# Nanobody mutants against a Desulfobulbales DUF1902 protein

The target is a DUF1902 domain-containing protein from Desulfobulbales.

Target sequence: MTELLIIKAKEGYYRFTDDGYLPCEMNKGSVFPLEQVDKAKRLCAALQQDGIADAALIKLTIIEEPYVER

Starting nanobody (numbered sequentially, not by an antibody scheme): AVQLQASGGGFVQPGGSLRLSCAASGFTSNGLRTGWFRQAPGKEREFVSSINLDGDSINYADSVKGRFTISRDNSKNTVYLQMNSLRAEDTATYYCAKKKVSRDGSYWAYWGQGTQVTVSS

The predicted pose of the binder on its target:
Amino acid sequence: MTELLIIKAKEGYYRFTDDGYLPCEMNKGSVFPLEQVDKAKRLCAALQQDGIADAALIKLTIIEEPYVER
Amino acid sequence: AVQLQASGGGFVQPGGSLRLSCAASGFTSNGLRTGWFRQAPGKEREFVSSINLDGDSINYADSVKGRFTISRDNSKNTVYLQMNSLRAEDTATYYCAKKKVSRDGSYWAYWGQGTQVTVSS
Repeated sequence: MTELLIIKAKEGYYRFTDDGYLPCEMNKGSVFPLEQVDKAKRLCAALQQDGIADAALIKLTIIEEPYVER
Repeated sequence: AVQLQASGGGFVQPGGSLRLSCAASGFTSNGLRTGWFRQAPGKEREFVSSINLDGDSINYADSVKGRFTISRDNSKNTVYLQMNSLRAEDTATYYCAKKKVSRDGSYWAYWGQGTQVTVSS
């Protein structure tokens, strides 16, 4: 079981680059391990200060299972 | 609009130091890379340094490496350029700027008014 943080708002998920950020689909969003929660909080706060007031940290829980065809 | 205020310029002797500040106000994007540029009379504007939001990605022009240090204070939404060991060739108007990001790339879209730095004996 893997737990990651991602940032989400109404427009979608957010990808962060060296130059800034863009809204995107979940599979393109920047993810953060839980030990980087302080960084994720700072980035989320920066989005809120930029007017994306509904930006929130979302915890993703990823469970791996062998693929089995039905 | 994004408004940027550059300050801290002045007159200094060779070998001296100055600290420039770039304060953002208005509808400021705190997540955008901030940079410093300079332009001497008769020359094209040139890149000096840049820093991202977290401060973990920093670039310097070769001509200023080891002498200039870029930093930021997130509590004040301000980016600084500490200029040490100043030389006559550092004389220029210094501008701060912020990037705008799109799907196809990024560019320096937001510019402050310049602050004059003069290095002379």

All structures and effects described here come from computation, and none has been measured in an experiment.

## 1. p.Asn52Ser and p.Val101Gly

With p.Asn52Ser in CDR2 and p.Val101Gly in CDR3, predicted affinity decreases relative to the starting design. Binder Asn52 only grazes target Asp18, whereas Val101 rests against target Asp19, Gly20 and Leu22. The mutant cannot be placed reliably on the target. Glycine removes the packing side chain and may loosen the loop, but the two effects cannot be separated. The starting design is kept.

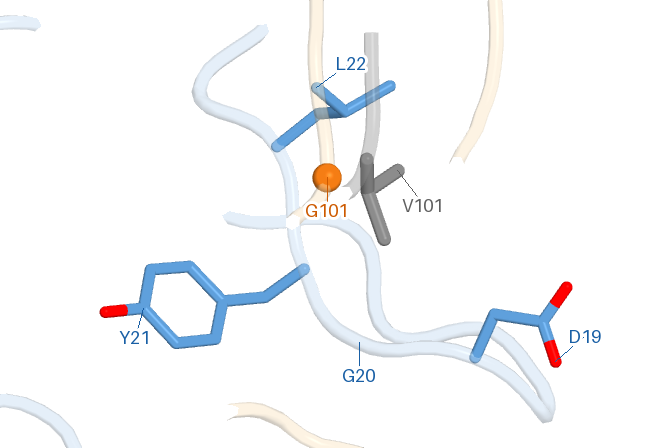
Binder p.Val101Gly laid onto the earlier design's pose, with the old side chain gray, the new residue orange and target Asp19, Gly20, Tyr21 and Leu22 blue. Dashes in these pictures mark polar contacts in a single prediction; the text follows the consensus of the predictions, so the two can differ.

## 2. p.Asp54Leu and p.Arg103Glu

This mutant combines p.Asp54Leu in CDR2 with p.Arg103Glu in CDR3, and predicted affinity increases. Binder Asp54 forms a salt bridge with target Arg42. Leu54 instead lies against the target's helical Lys39, Arg42 and Leu43, with a backbone hydrogen bond to Arg42. Lysine and arginine have long hydrocarbon stems, so this positively charged patch may well suit a nonpolar partner.

Binder residue 103 only skims target Leu22 before and after, which points to Leu54 as the likelier cause without proving it. The gain comes despite the loss of hydrogen bonds from binder Ser29 to target Asp50 and from binder Asn30 to target Gln49, and of the salt bridge from binder Asp56 to target Lys39. Both replacements are carried forward.

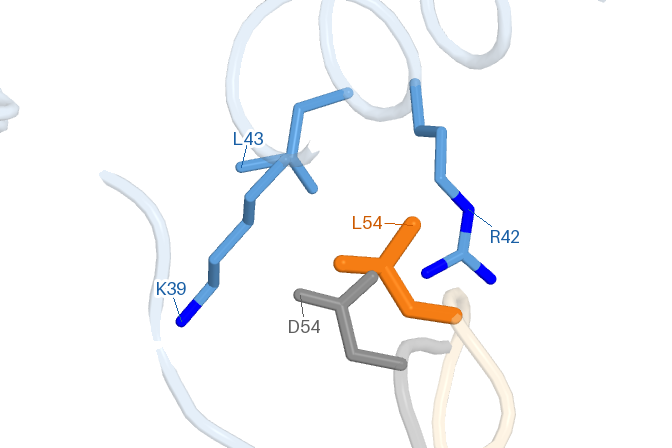
Binder p.Asp54Leu beside target Lys39, Arg42 and Leu43.

## 3. p.Leu54Ser

After p.Leu54Ser, predicted affinity decreases compared with the best design so far. No dependable pose emerges, but serine is small and polar, and probably cannot cover target Lys39, Arg42 and Leu43 as leucine does. Leu54 stays.

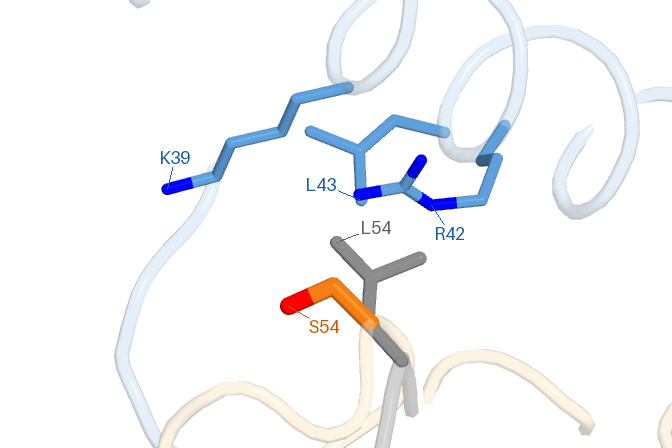
Binder p.Leu54Ser with target Lys39, Arg42 and Leu43.

## 4. p.Lys99Arg and p.Val101Ile

The CDR3 replacements p.Lys99Arg and p.Val101Ile together decrease predicted affinity. Binder Arg99 keeps the salt bridge and packing with target Asp19, and Ile101 touches target Asp19, Gly20 and Leu22 just as valine does. The contacts do not explain the decrease, and neither replacement is kept.

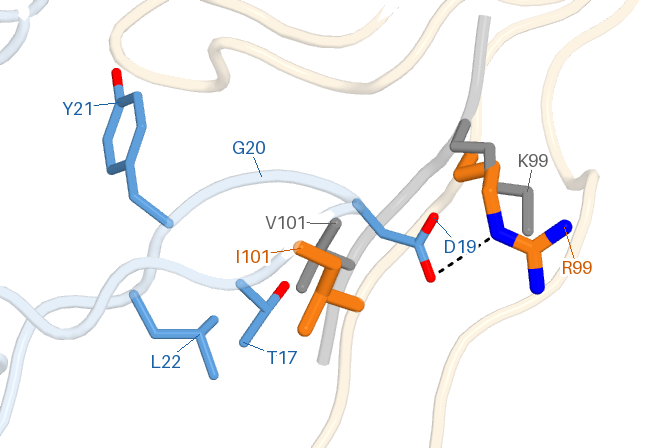
Binder p.Lys99Arg and p.Val101Ile near target Asp19, Gly20 and Leu22.

## 5. p.Ser102Tyr and p.Ser106Thr

When CDR3 takes p.Ser102Tyr and p.Ser106Thr, predicted affinity decreases. Binder residue 102 hardly reaches target Leu22, even as tyrosine. Thr106 retains a hydroxyl group and, like serine, hydrogen-bonds to and sits against target Asp19. The cause is not apparent from these contacts. Both serines remain.

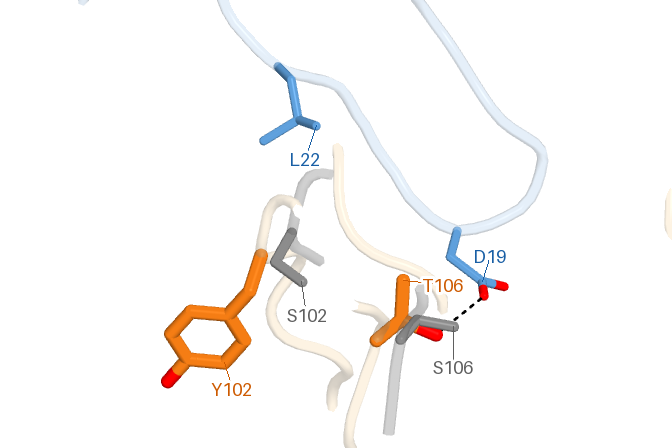
Binder p.Ser102Tyr and p.Ser106Thr with target Asp19 and Leu22.

## 6. p.Asn30Arg and p.Lys99Asn

Pairing p.Asn30Arg in CDR1 with p.Lys99Asn in CDR3 decreases predicted affinity. In the best design so far, Asn30 has a backbone hydrogen bond to target Asp50, and Lys99 pairs with target Asp19. The mutant's position on the target is uncertain. A short, neutral asparagine cannot replace the lysine's salt bridge, although Arg30 may also contribute. The pair is dropped.

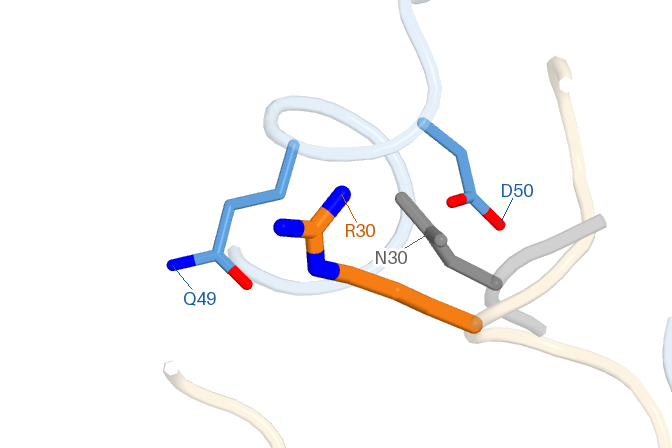
Binder p.Asn30Arg near target Gln49 and Asp50.

## 7. p.Asn30Arg and p.Ser106Leu

Here p.Asn30Arg comes with p.Ser106Leu, and predicted affinity decreases sharply. The model gives no trustworthy arrangement of the complex. Leucine adds bulk and has no hydroxyl to offer target Asp19, the hydrogen-bond partner of binder Ser106. This is a plausible cost, but Arg30 is never tested alone, so its share is unknown. Neither is retained.

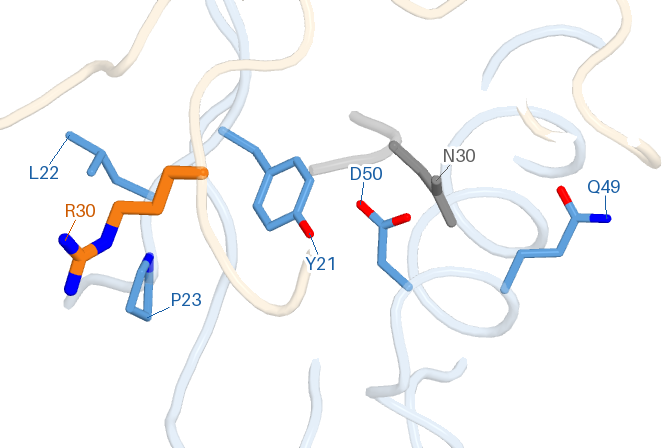
Binder p.Asn30Arg laid onto the earlier design's pose, near target Tyr21, Gln49 and Asp50.

## 8. p.Lys99Tyr

The single replacement p.Lys99Tyr decreases predicted affinity. Binder Lys99 both lies against target Asp19 and balances its charge. The tyrosine's contacts cannot be assigned with confidence, but a neutral ring cannot make a salt bridge. Given mutants 4 and 6, lysine's slender shape may matter along with its charge. Lys99 stays.

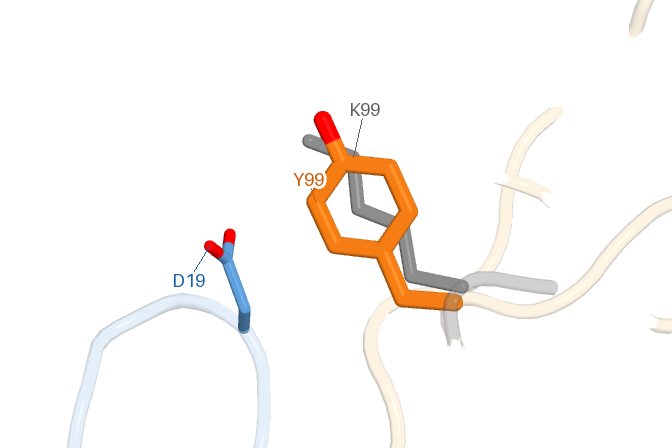
Binder p.Lys99Tyr beside target Asp19.

## 9. p.Gly31Lys and p.Val101Gly

With p.Gly31Lys in CDR1 and p.Val101Gly in CDR3, there is a large decrease in predicted affinity. Binder Gly31 makes a backbone hydrogen bond to target Asp50, which a long side chain might disturb, while removing Val101 takes away the side chain covering target Asp19, Gly20 and Leu22. Without a reliable pose, either explanation remains possible. The mutant is set aside.

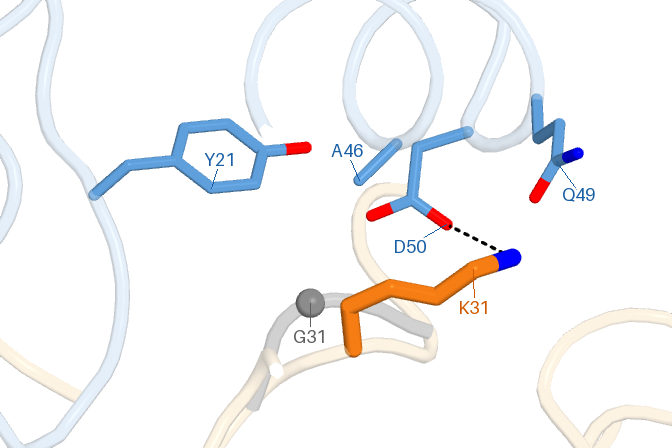
Binder p.Gly31Lys among target Tyr21, Ala46, Gln49 and Asp50.

## 10. p.Glu103Arg and p.Ser106Lys

This mutant carries p.Glu103Arg and p.Ser106Lys, and its predicted affinity decreases. Binder Glu103 has only marginal contact with target Leu22, whereas Ser106 engages target Asp19 directly. The new contacts are uncertain. Lysine complements aspartate in charge but may be too long for the serine's place, and the return of Arg103 could also count. Both replacements are discarded.

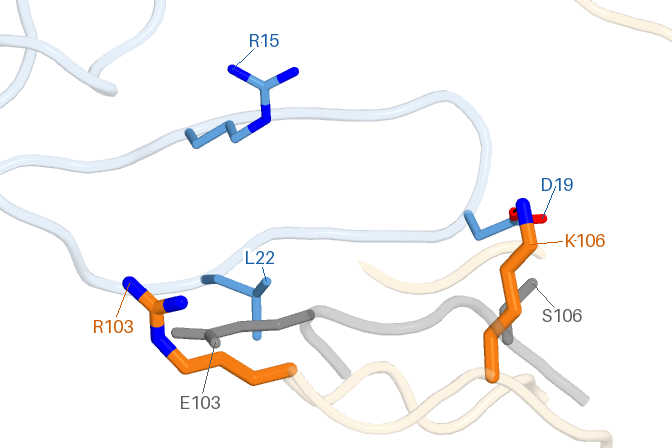
Binder p.Glu103Arg and p.Ser106Lys with target Arg15, Asp19 and Leu22.

## 11. p.Ser106Tyr

On its own, p.Ser106Tyr decreases predicted affinity. The complex has no well-defined pose. Tyrosine keeps a hydroxyl but holds it at the far end of a ring, probably too far out to reproduce the serine's hydrogen bond to target Asp19. Ser106 is retained.

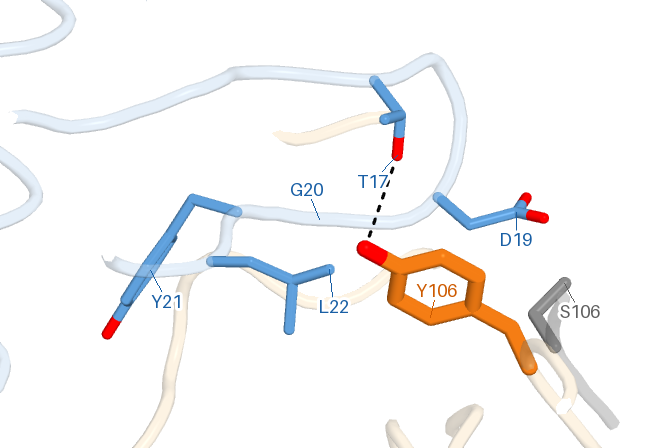
Binder p.Ser106Tyr near target Thr17, Asp19, Gly20 and Leu22.

## 12. p.Asn30His

With p.Asn30His in CDR1, predicted affinity is essentially unchanged. Binder His30 preserves the backbone hydrogen bond to target Asp50, an interaction that needs no particular side chain. Its ring also leans on target Gln49 and Asp50, to no evident benefit. The best design so far keeps Asn30.

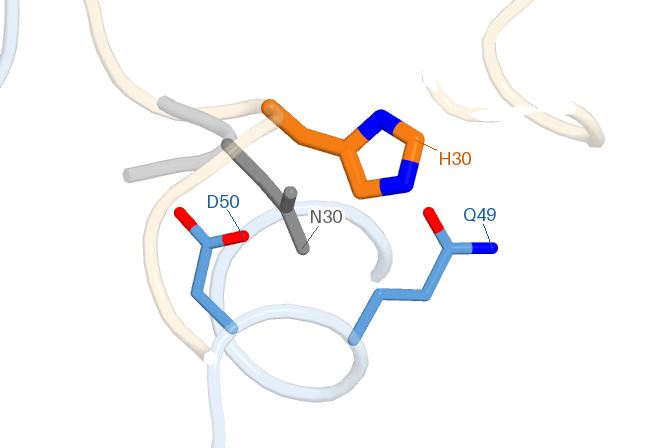
Binder p.Asn30His beside target Gln49 and Asp50.

## 13. p.Arg33Leu

The CDR1 replacement p.Arg33Leu decreases predicted affinity. Binder Arg33 forms salt bridges with the target's loop residues Asp18 and Asp19 and hydrogen-bonds to the Asp18 backbone. Leucine keeps only the packing and the backbone-to-backbone hydrogen bond with Asp19.

Binder Ser57 also loses its hydrogen bond to target Asp18, and Val101 its contact with target Leu22. New packing between binder Leu53 and target Phe16 does not compensate. The acidic loop appears to favor a positive partner here, and Arg33 stays.

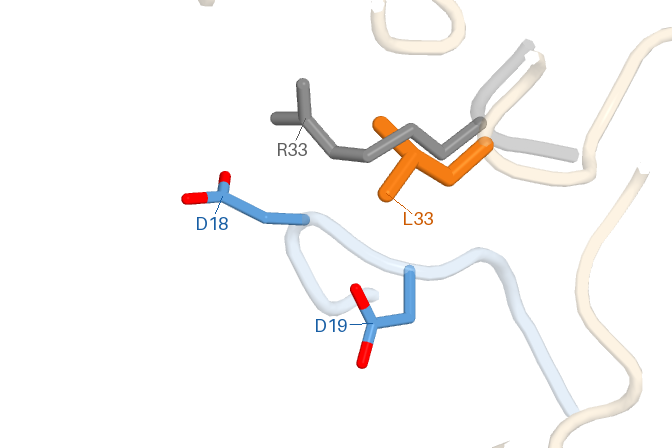
Binder p.Arg33Leu with target Asp18 and Asp19.

## 14. p.Leu54Gly

Introducing p.Leu54Gly decreases predicted affinity. Where binder Leu54 covers target Lys39, Arg42 and Leu43, glycine merely brushes Arg42, and the backbone hydrogen bond disappears too. This suggests that the leucine side chain also holds its own backbone in position. The replacement is not kept.

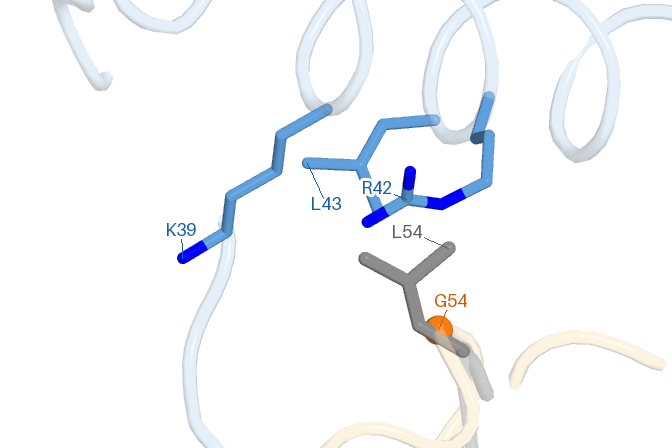
Binder p.Leu54Gly near target Lys39, Arg42 and Leu43.

## 15. p.Leu32Trp

With p.Leu32Trp in CDR1, predicted affinity increases greatly. Binder Leu32 scarcely contacts target Asp19. Trp32 reaches Phe16, Gly20 and Tyr21 on the target's strands and Leu43, Ala46 and Leu47 on its helical side. It also hydrogen-bonds to target Asp50 and makes a backbone-to-backbone hydrogen bond with target Asp19.

The indole seems to fill a largely nonpolar groove while offering its NH to an acidic residue. Nearby, binder Asn30 gains packing with target Tyr21 and a hydrogen bond to its backbone, though binder Asp56 now sits near the like-charged target Asp18. This mutant becomes the best design so far.

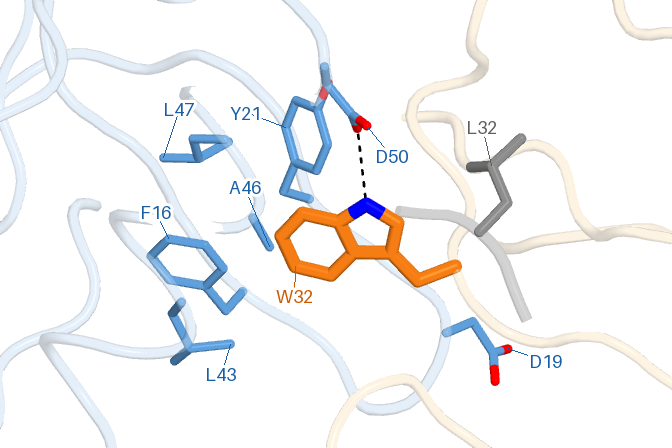
Binder p.Leu32Trp among target Phe16, Asp19, Tyr21, Leu43, Ala46, Leu47 and Asp50.

## 16. p.Gly31Leu and p.Trp32Tyr

The neighboring replacements p.Gly31Leu and p.Trp32Tyr decrease predicted affinity steeply. Binder Tyr32 still touches target Gly20 and Tyr21 and hydrogen-bonds to the Tyr21 backbone, but it lacks tryptophan's other contacts, including the bond to target Asp50.

Binder Leu31 settles against target Tyr21, Ala46 and Asp50, where glycine had only faint contact with target Asp19 and Gly20. Binder Asn30 loses its hold on target Tyr21, while Arg33 gains a hydrogen bond to the target Asp18 backbone. The smaller ring may span the groove poorly, or Leu31 may reshape the loop. Gly31 and Trp32 remain.

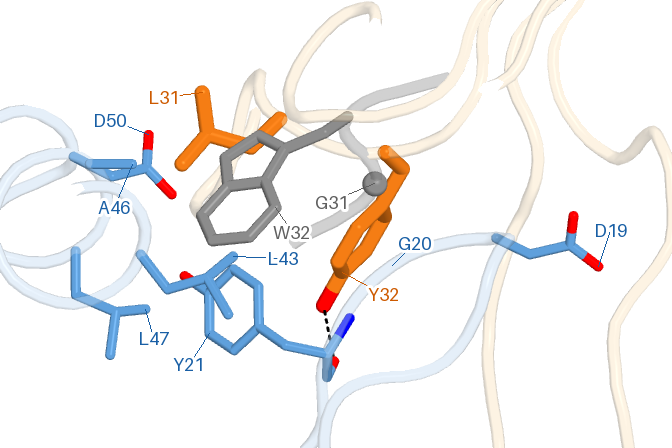
Binder p.Gly31Leu and p.Trp32Tyr with target Gly20, Tyr21, Leu43, Ala46 and Asp50.

## 17. p.Leu54His

After p.Leu54His, predicted affinity decreases strongly. Binder His54 rests only on target Arg42, giving up Lys39, Leu43 and the backbone hydrogen bond. Binder Leu53 also leaves target Ala46, and framework Asn74 loses a backbone hydrogen bond to target Gln49. A flat, polar ring probably fits the helix less well than leucine, with effects on other residues. Leu54 is kept.

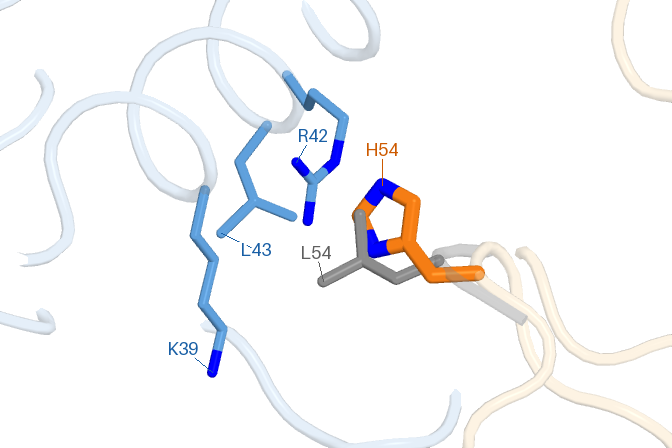
Binder p.Leu54His beside target Lys39, Arg42 and Leu43.

## 18. p.Leu54Asp and p.Lys99His

Combining p.Leu54Asp with p.Lys99His brings a large decrease in predicted affinity. Binder Asp54 recovers its salt bridge with target Arg42 at the cost of leucine's packing, and binder Leu53 and Asn74 lose the same contacts as in mutant 17. His99, likely uncharged, touches target Asp19 without a salt bridge. Both changes plausibly contribute, and neither is carried forward.

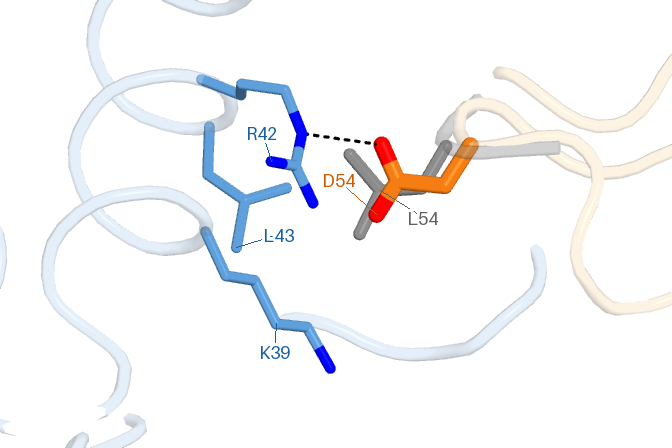
Binder p.Leu54Asp with target Lys39, Arg42 and Leu43.

## 19. p.Ser29Ile

The CDR1 replacement p.Ser29Ile increases predicted affinity. Binder Ser29 only grazes target Tyr21 and Asp50, and Ile29 has no consistent target contact, so the effect is probably indirect. Binder Thr28 now lies against target Ala46 and Gln49 and hydrogen-bonds to Gln49, while binder Asn30 gives up its packing and hydrogen bonds with target Tyr21. Isoleucine may shift the loop toward the target helix. The replacement is kept.

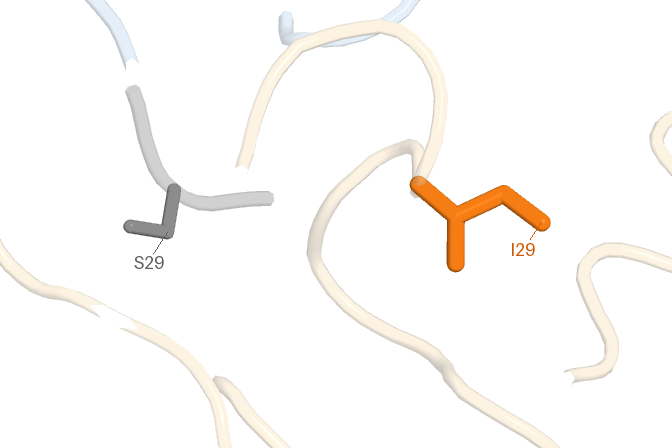
Binder p.Ser29Ile, with the earlier binder laid onto the mutant's pose and no target residue near enough to draw.

## The resulting design

The best design overall is mutant 19, which carries p.Ser29Ile, p.Leu32Trp, p.Asp54Leu and p.Arg103Glu. Its predicted affinity is far higher than that of the starting design, and its interface is modelled with confidence.

Final sequence: AVQLQASGGGFVQPGGSLRLSCAASGFTINGWRTGWFRQAPGKEREFVSSINLLGDSINYADSVKGRFTISRDNSKNTVYLQMNSLRAEDTATYYCAKKKVSEDGSYWAYWGQGTQVTVSS

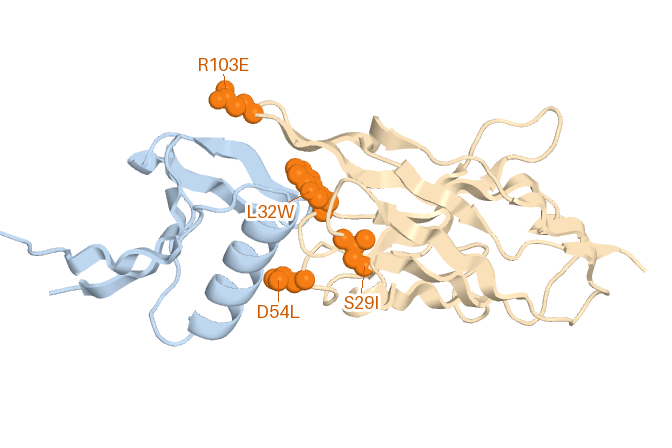
The whole final complex, with the target pale blue, the binder pale orange and side chains that differ from the start as orange spheres.

## What the predictions favor

The predictions favor tryptophan at binder position 32 and leucine at 54. In the final model, Trp32 lies against target Gly20 and Tyr21 and hydrogen-bonds to Asp50, although its wider packing from mutant 15 is not seen there. Leu54 covers target Lys39 and Leu43 and keeps its backbone hydrogen bond to Arg42. Isoleucine at binder position 29 helps, apparently by bringing Thr28 onto the target helix.

At the target's acidic Asp18 and Asp19, the predictions favor long, positive side chains from binder Arg33 and Lys99, a small hydroxyl-bearing residue at 106 and a compact nonpolar one at 101. The evidence for Val101 comes only from paired replacements. Binder position 30 tolerates histidine, and Glu103 has no demonstrated benefit of its own.

The replacements to avoid are those that remove the positive charge at binder position 33 or 99, enlarge Ser106, or put glycine or a polar residue at 54, even one that offers a salt bridge. Adding bulk at 31 while shrinking the ring at 32 is also strongly disfavored in the predictions.